# Editing an antibody Fv against a Lachnospiraceae DUF2325 protein

The target is a DUF2325 domain-containing protein from Lachnospiraceae.

Target sequence, possibly a single domain: MSVVIVGGHDRMVSQYKKICKEHKCKVKVFTQMRADFCNQIGKPDAVILFTNTVSHKMVRCAVAEAEKNDAEIIRSHTSSQAALNKILSQICA

Starting Fv, numbered sequentially along each chain: VH: QVQLVESGPGLVQPSQSLSITCTVSGFSLTDHLIHWVRQSPGKGLEWLGVIFSDGSTDYNAAFISRLSITKDNSKSQVFFKMNSLQPNDTAVYYCDRGEGGGQNLAYWGQGTLVTVSA VL: DVLMTQSPLSLPVSLGDQASISCRSSQTLQLTRTINVLEWYLQKPGQSPKLLIYKASNRAYGVPDRFSGSGSGTDFTLKISRVEAEDLGVYYCFQTRHDPNTFGGGTKLEIK

This is the structural model for those sequences.
């Protein structure tokens, strides 16, 4: 299973990757807007949006790319390790 | 077989702290998360928090200022501590495990009654 | 917090009746296009609650097929096709889509 994480805190990126590995998920993490962000999303199974930490521009782009590629869109207003663990336990179980 | 057993003080005086130990068997705390839930006549069932296999925690915001959940994987024990108890904290307290890695409450302990004297 | 409203509060039945219990949430419980994070529990007198249904419609291990869950979004139903004496007790719905996780107030299934 492949996921794209959009948002969260920069200092959490290594922890997000570790949690996804423990759930046997491939992951790309985008915590900040980049010029090539929309093109880098690809075709994941799910896009996880940490809405407490993202700009409107990032949200619009992520949603548009997810819809285009028929990916699931999962929104979370919190971005902790616990929040990611909860989401992955629900979609991977 | 999966078992969870809560061990608590029974009676607590107002403003004091509550400590409950959940002892688990039949599985490893390194592979499973543990929830805490309480049940009272006035408030029904309330979800209090969870400790994940990696030791990260999530607390109900209503309790976060006075709740701490920790564990010792080698002892198969999860520790629940809640400060500043009042009479309306009187409840049966449960620890719970999900099925597989899930968030459901598939396995419940028998619960421990905690009474906060008036 | 997400409010979970169950109806009826008390459901008197005769053995062998069909029973239907409703749970309505104040916010959608849909996580994905196919996953609704809603569970049903039964608490028999003097016992801890027990999981019956997870993800709205999946029976937990060992749960008889006379129990079925349905619904999506904000409206969910638990049905018991033929009530047996062992089915008596209080039924709770529970959501884990939104923080904090919240329970419904319960529905007591009891003999007329």

All structures, and all gains, losses and neutral effects described here, are computational estimates rather than measurements.

## The light-chain loops and CDR-H2

The first variant carries light-chain Arg33→Phe/Asn101→Pro. Arg33, in CDR-L1, forms salt bridges with target Asp70 and Glu72, and Asn101, in CDR-L3, hydrogen-bonds to target Lys86. One would expect this variant to bind far more weakly than the starting design, the current lead. No reliable pose emerges, possibly because neither replacement can make those polar contacts.

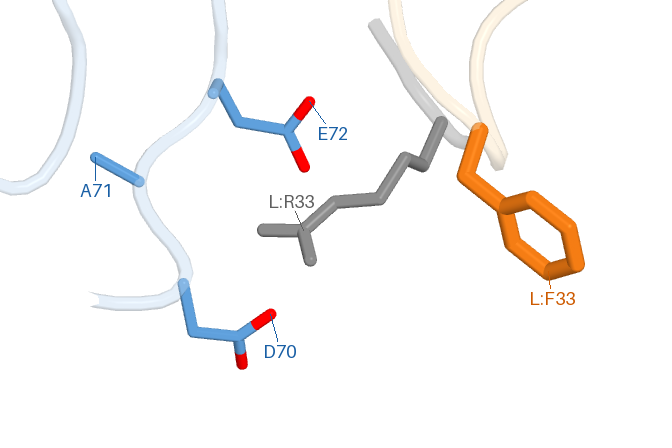
Light-chain Arg33→Phe overlaid on the lead's pose near target Asp70 and Glu72, with the old side chain gray, the new one orange and target residues blue. Only one of the repeated predictions is pictured each time, with dashes for its possible hydrogen bonds; the text counts only contacts that most of the models share.

In light-chain Thr32→Arg/Thr96→Asn/His98→Trp, Thr32 rests against target Glu72 and Ile74, Thr96 hydrogen-bonds to target Lys86 and Gln90, and His98 grazes Lys86. For predicted binding, the combination is strongly detrimental. Its placement is uncertain, and three larger side chains may crowd the interface.

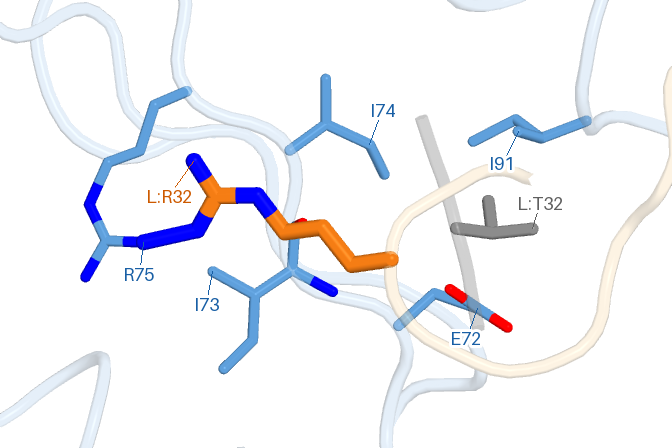
Light-chain Thr32→Arg near target Glu72, Ile74 and Arg75.

Heavy-chain Phe52→Val comes with light-chain Arg33→Gly/His98→Ser. Phe52, in CDR-H2, lies against target Ala82, Asn85 and Lys86, while the light-chain edits replace the salt-bridging arginine and peripheral histidine. The computed verdict is strong destabilization. No dependable complex is modelled, and shrinking all three side chains plausibly removes too much contact surface.

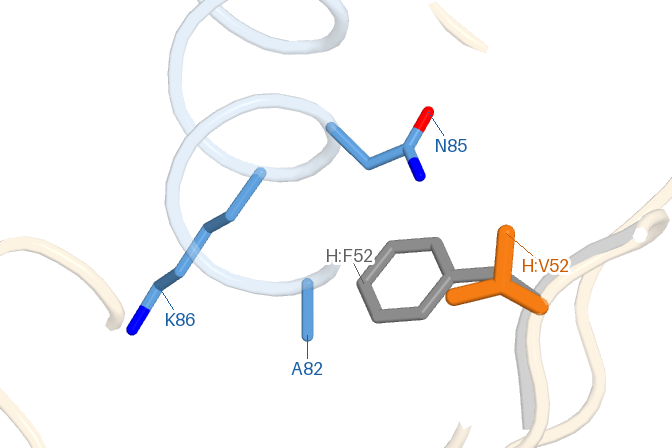
Heavy-chain Phe52→Val overlaid on the lead's pose beside target Ala82, Asn85 and Lys86.

Heavy-chain Ser56→Lys/Thr57→Phe is paired with light-chain Asp99→Asn. Ser56 skims target Gln81, Ala82 and Asn85, Thr57 skims Ala82, and Asp99 forms a salt bridge with target Lys86. The prediction places this variant below the current lead. Lys56 packs against Gln81, but Phe57 and Asn99 make only marginal contact, and light-chain Arg33 loses part of its hold. The missing Lys86 salt bridge is a likely contributor.

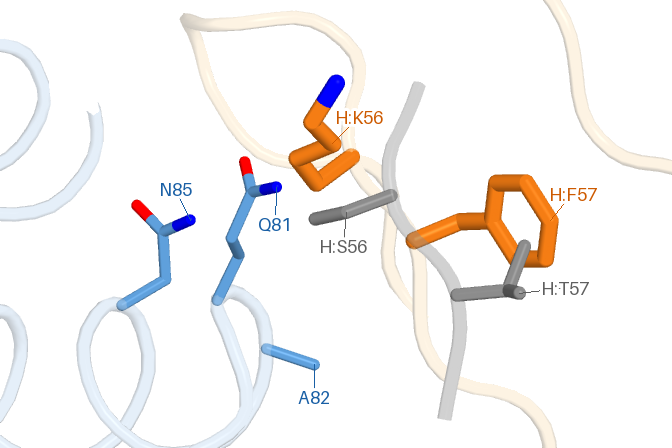
Heavy-chain Ser56→Lys/Thr57→Phe beside target Gln81, Ala82 and Asn85.

Heavy-chain Ser56→Leu accompanies light-chain Leu31→Gly/Arg33→Gly. Ser56 is peripheral, whereas Leu31 sits against target Ile74, Gln90 and Ile91, and Arg33 pairs with the nearby acidic residues. With these edits, the complex is expected to be much less stable. The pose is unresolved; two glycines strip away side-chain contacts and may loosen CDR-L1.

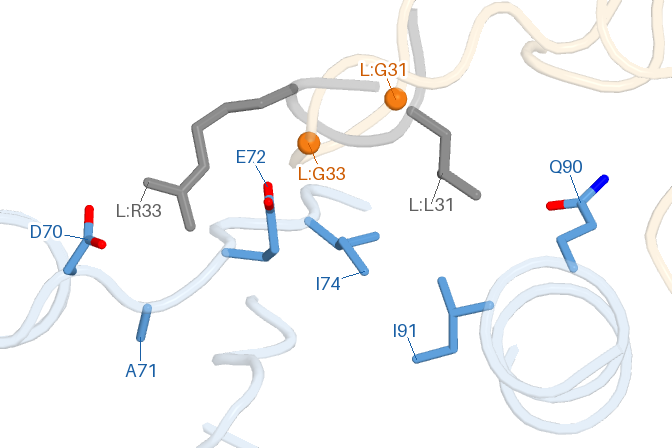
Light-chain Leu31→Gly/Arg33→Gly overlaid on the lead's pose near target Asp70, Glu72, Ile74 and Ile91.

Heavy-chain Phe52→Asp alone replaces the ring covering target Ala82, Asn85 and Lys86. One would expect much weaker binding than with the current lead. No convincing pose is found, which suggests that this helical surface needs broad nonpolar packing more than a possible charge partner for Lys86.

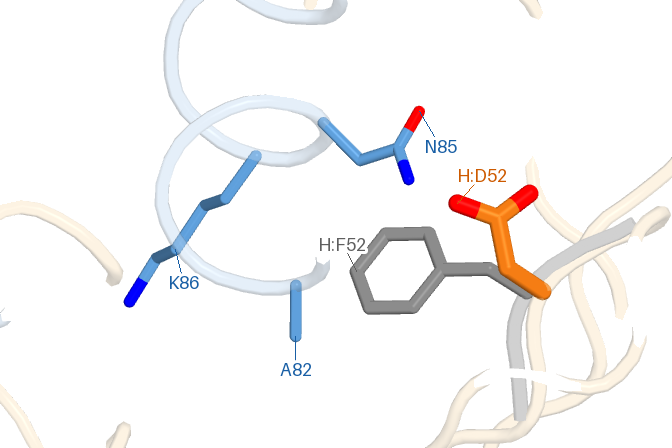
Heavy-chain Phe52→Asp overlaid on the lead's pose beside target Ala82, Asn85 and Lys86.

## CDR-L1 and the edge of CDR-H3

Heavy-chain Gly101→Val is combined with light-chain Thr32→Lys/Arg33→Thr. Gly101, in CDR-H3, brushes target Ser89, while Thr32 and Arg33 engage the target around Glu72. For modelled binding, these edits are very unfavorable. Without a trustworthy pose, their separate effects cannot be read.

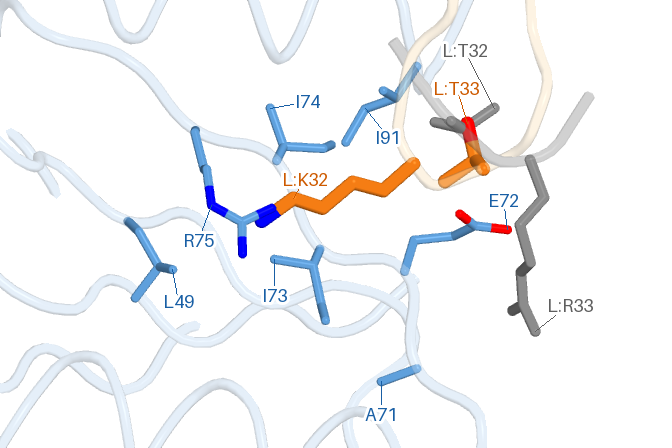
Light-chain Thr32→Lys/Arg33→Thr overlaid on the lead's pose near target Glu72, Ile74 and Arg75.

Heavy-chain Gly101→Phe with light-chain Arg33→Gly changes the same light contact with target Ser89 and the salt bridges to target Asp70 and Glu72. The pair is computed to be strongly destabilizing. No reliable arrangement results, and either the added ring or a more flexible CDR-L1 could be responsible.

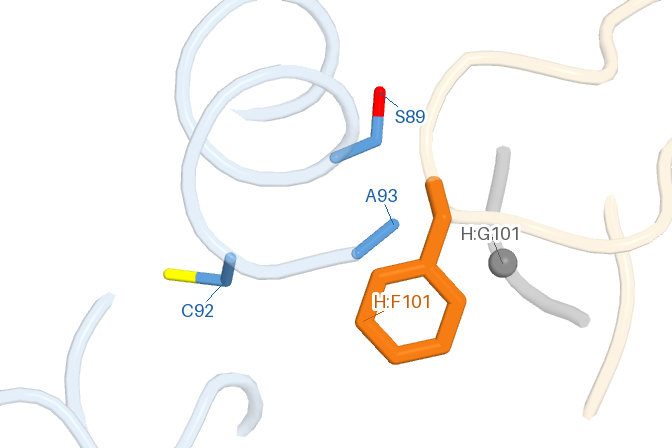
Heavy-chain Gly101→Phe overlaid on the lead's pose near target Ser89, Cys92 and Ala93.

Light-chain Ile35→Lys alters a CDR-L1 residue that only grazes target Gln90 and Ile91. The prediction puts it far below the current lead. Lys35 makes faint contact with target Glu72, while light-chain Arg33 loses its packing on target Asp70 and its backbone-mediated hydrogen bonds. Isoleucine may therefore support the loop's shape despite little direct contact.

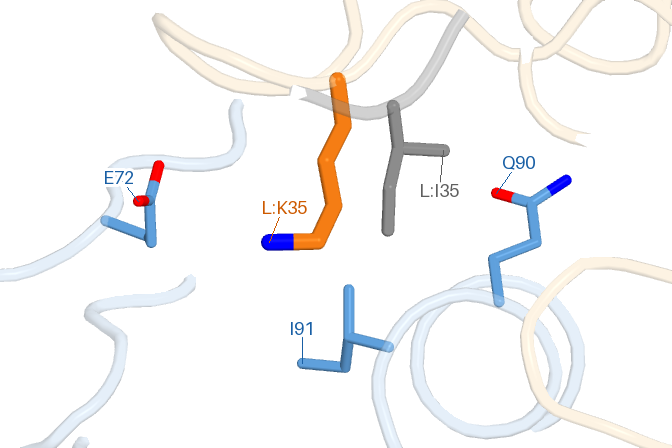
Light-chain Ile35→Lys near target Glu72, Gln90 and Ile91.

Heavy-chain Gly101→Glu and light-chain Leu31→Val change the residue beside target Ser89 and the one packed against target Ile74, Gln90 and Ile91. Given both edits, the modelled complex is far less stable. Its geometry is uncertain, but valine may be too short to reach the isoleucines, and glutamate may be ill-suited to its site.

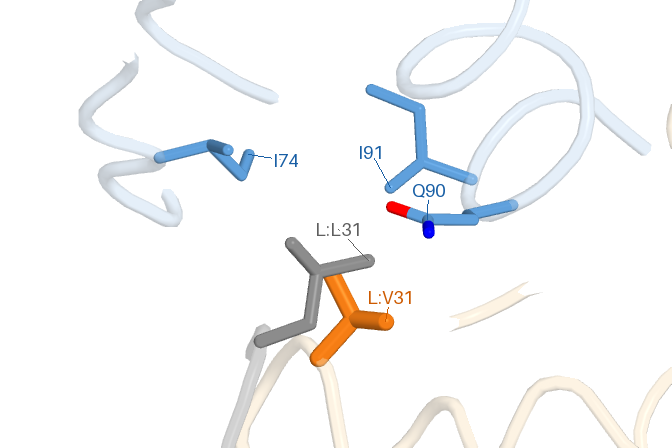
Light-chain Leu31→Val beside target Ile74, Gln90 and Ile91.

## The heavy-chain loops and the target helices

In heavy-chain Asp58→Pro/Gln103→Leu, Asp58 has little contact with target Ala82, while Gln103 packs against target Lys86 and Gln90 and hydrogen-bonds to Ser89. One would expect this variant to bind more tightly, and it becomes the current lead. Pro58 settles on Ala82, Leu103 covers all three of glutamine's partners, and heavy-chain Ser56 gains packing on target Gln81. Nonpolar contact apparently outweighs the lost hydrogen bond, though neither edit is tested alone.

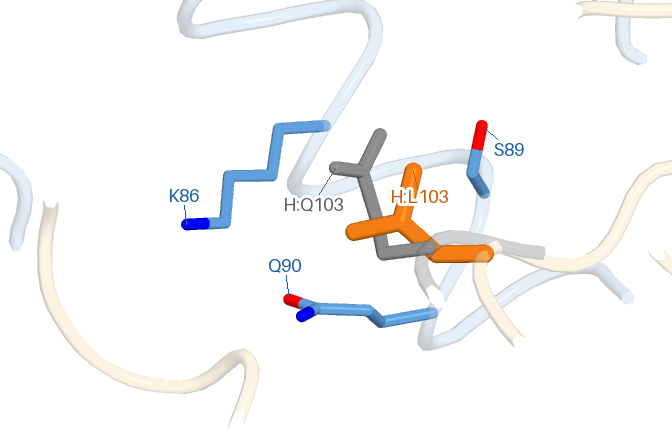
Heavy-chain Gln103→Leu against target Lys86, Ser89 and Gln90.

Heavy-chain Gly101→Arg replaces a glycine that now skims target Ser89 and Ala93. For predicted binding, the edit is beneficial, and it is carried forward. The backbone of Arg101 hydrogen-bonds to Ser89, while heavy-chain Ser56 loses its packing on target Gln81. The new bond may help, as may attraction toward target Glu22, although no salt bridge is established here.

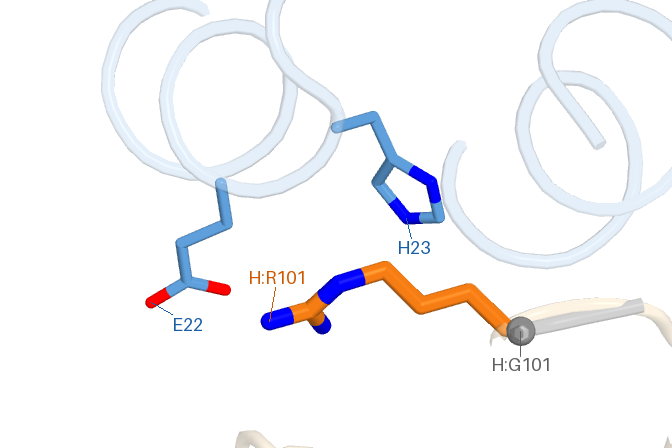
Heavy-chain Gly101→Arg near target Glu22 and His23.

Heavy-chain Asp54→Tyr/Leu103→Arg comes with light-chain Asp99→Pro. Asp54 hydrogen-bonds to target Gln81 and Asn85 but sits near the like-charged Glu22. Leu103 covers target Lys86, Ser89 and Gln90, and Asp99 pairs with Lys86. The computed effect is severe destabilization. No pose is dependable; removing Lys86's acidic partner while adding a positive charge nearby is a plausible cause.

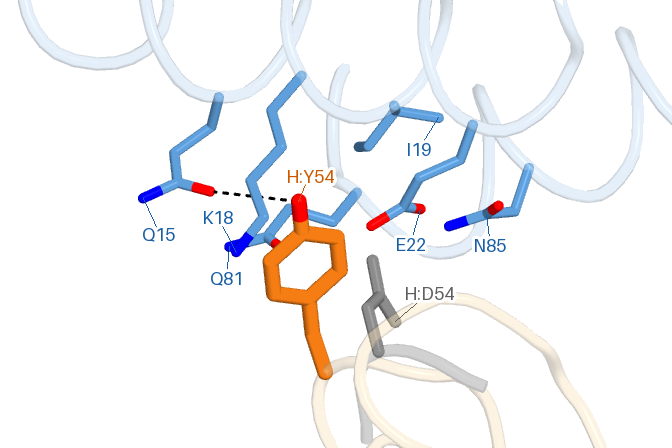
Heavy-chain Asp54→Tyr near target Lys18, Ile19, Glu22, Gln81 and Asn85.

Heavy-chain Asp54→Leu/Leu103→Tyr is joined by light-chain Arg33→Lys. This changes the aspartate near target Glu22, the leucine over target Lys86, Ser89 and Gln90, and the arginine paired with target Asp70 and Glu72. The prediction places the variant above the current lead, which it replaces.

Leu54 packs against target Lys18, Ile19 and Glu22, Tyr103 keeps leucine's partners, and Lys33 scarcely reaches the acidic pair. Glu22 gains a hydrogen bond from heavy-chain Ser53 and a salt bridge with Arg101, though heavy-chain Asp31 now lies close to it. Heavy-chain Ser56 loses its hold on target Ala82 and Asn85, and Arg101 loses its bond to Ser89. Removing Asp54's charge may let the heavy chain engage Glu22, but the credit belongs to the combination. Arg33's salt bridges appear dispensable in this setting.

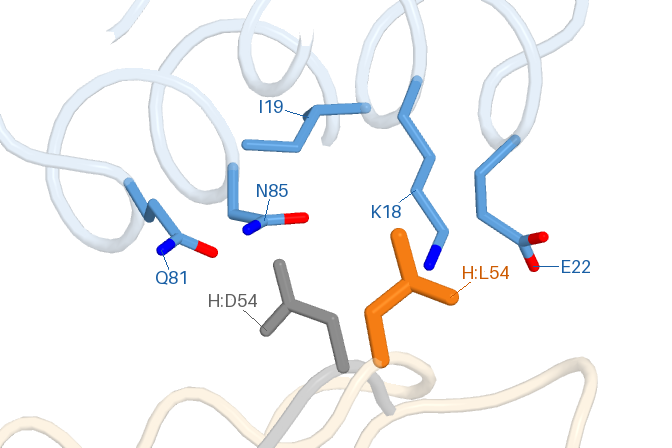
Heavy-chain Asp54→Leu near target Lys18, Ile19 and Glu22.

## Contacts around target Glu72 and Lys86

Light-chain Lys33→Ser shortens a residue in loose contact with target Asp70 and Glu72. With this edit, the complex is expected to be about as stable as before, and the current lead keeps lysine. Ser33 hydrogen-bonds to Glu72 through both side chain and backbone, while light-chain Thr32 and Thr34 lose their bonds to it. The exchange seems to cancel out.

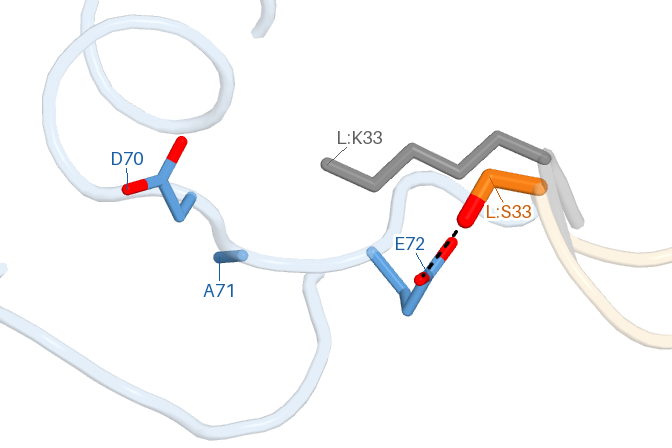
Light-chain Lys33→Ser beside target Asp70 and Glu72.

Heavy-chain Tyr103→Arg replaces the ring lying across target Lys86, Ser89 and Gln90. One would expect far weaker binding than with the current lead. Arg103 makes no consistent target contact. Heavy-chain Phe52 shifts from Lys86 to Ala82, and Arg101 trades its bond to the Glu22 backbone for backbone bonds to target Ser89 and Cys92. Since glutamine, leucine and tyrosine all pack here, repulsion by Lys86 is a likely explanation.

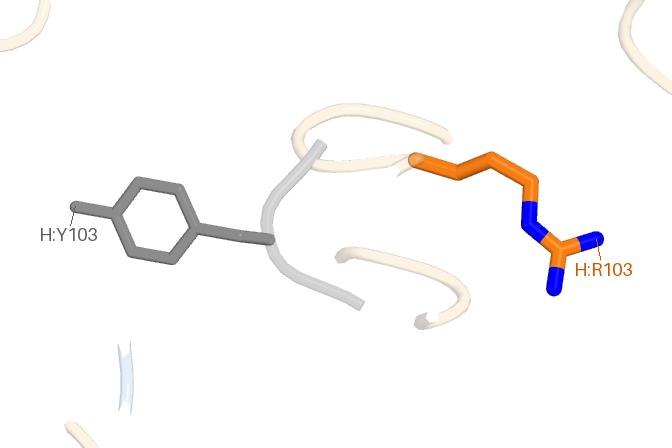
Heavy-chain Tyr103→Arg, with the lead overlaid on the variant's pose.

Heavy-chain Asp31→His is combined with light-chain Thr34→His/Asn101→Lys. Asp31, in CDR-H1, lies near target Glu22, Thr34 hydrogen-bonds to target Glu72, and Asn101 hydrogen-bonds to target Lys86. For predicted binding, the set is highly detrimental. His31 hardly meets Glu22, and although His34 bonds to and packs against Glu72, Lys101 brings a like charge beside Lys86. The light chain gains contacts with target Ile91 and Ala93, but heavy-chain Phe52 loses Lys86, Pro58 loses Ala82 and Arg101 loses its salt bridge. Repulsion at Lys86 may drive this shift.

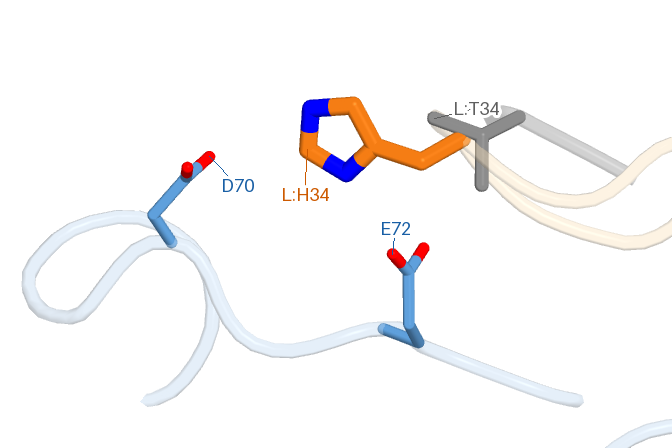
Light-chain Thr34→His beside target Asp70 and Glu72.

## What the target wants from a binder

The best design carries heavy-chain Asp54→Leu/Asp58→Pro/Gly101→Arg/Gln103→Tyr and light-chain Arg33→Lys. It is predicted to bind far better than the starting Fv, with a confidently modelled interface.

Its sequence is: VH: QVQLVESGPGLVQPSQSLSITCTVSGFSLTDHLIHWVRQSPGKGLEWLGVIFSLGSTPYNAAFISRLSITKDNSKSQVFFKMNSLQPNDTAVYYCDRGEGRGYNLAYWGQGTLVTVSA VL: DVLMTQSPLSLPVSLGDQASISCRSSQTLQLTKTINVLEWYLQKPGQSPKLLIYKASNRAYGVPDRFSGSGSGTDFTLKISRVEAEDLGVYYCFQTRHDPNTFGGGTKLEIK

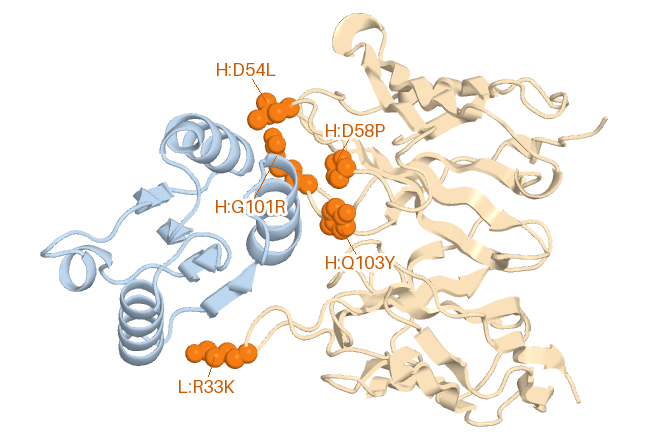
The whole final complex, with the target pale blue, the binder pale orange and side chains that differ from the start as orange spheres.

The predictions favor uncharged packing along the target helix from Ala82 to Gln90, supplied by heavy-chain Phe52, Pro58 and Tyr103. Target Lys86 suits acidic or neutral polar partners, here light-chain Asp99, Asn101 and Thr96, the last also bonding to Gln90. Around target Ile19 and Glu22, the favored arrangement combines nonpolar heavy-chain Leu54, hydrogen-bonding Ser53 and positive Arg101.

On the target strand, light-chain Leu31 covers Ile74, while Thr32 and Thr34 offer hydroxyls to Glu72. Light-chain position 33 accepts lysine or serine in this design. The predictions argue against positive charge beside target Lys86, aspartate in place of heavy-chain Phe52, and lysine in place of light-chain Ile35. Glycines in CDR-L1 also appear unfavorable, though they are tested only alongside other edits.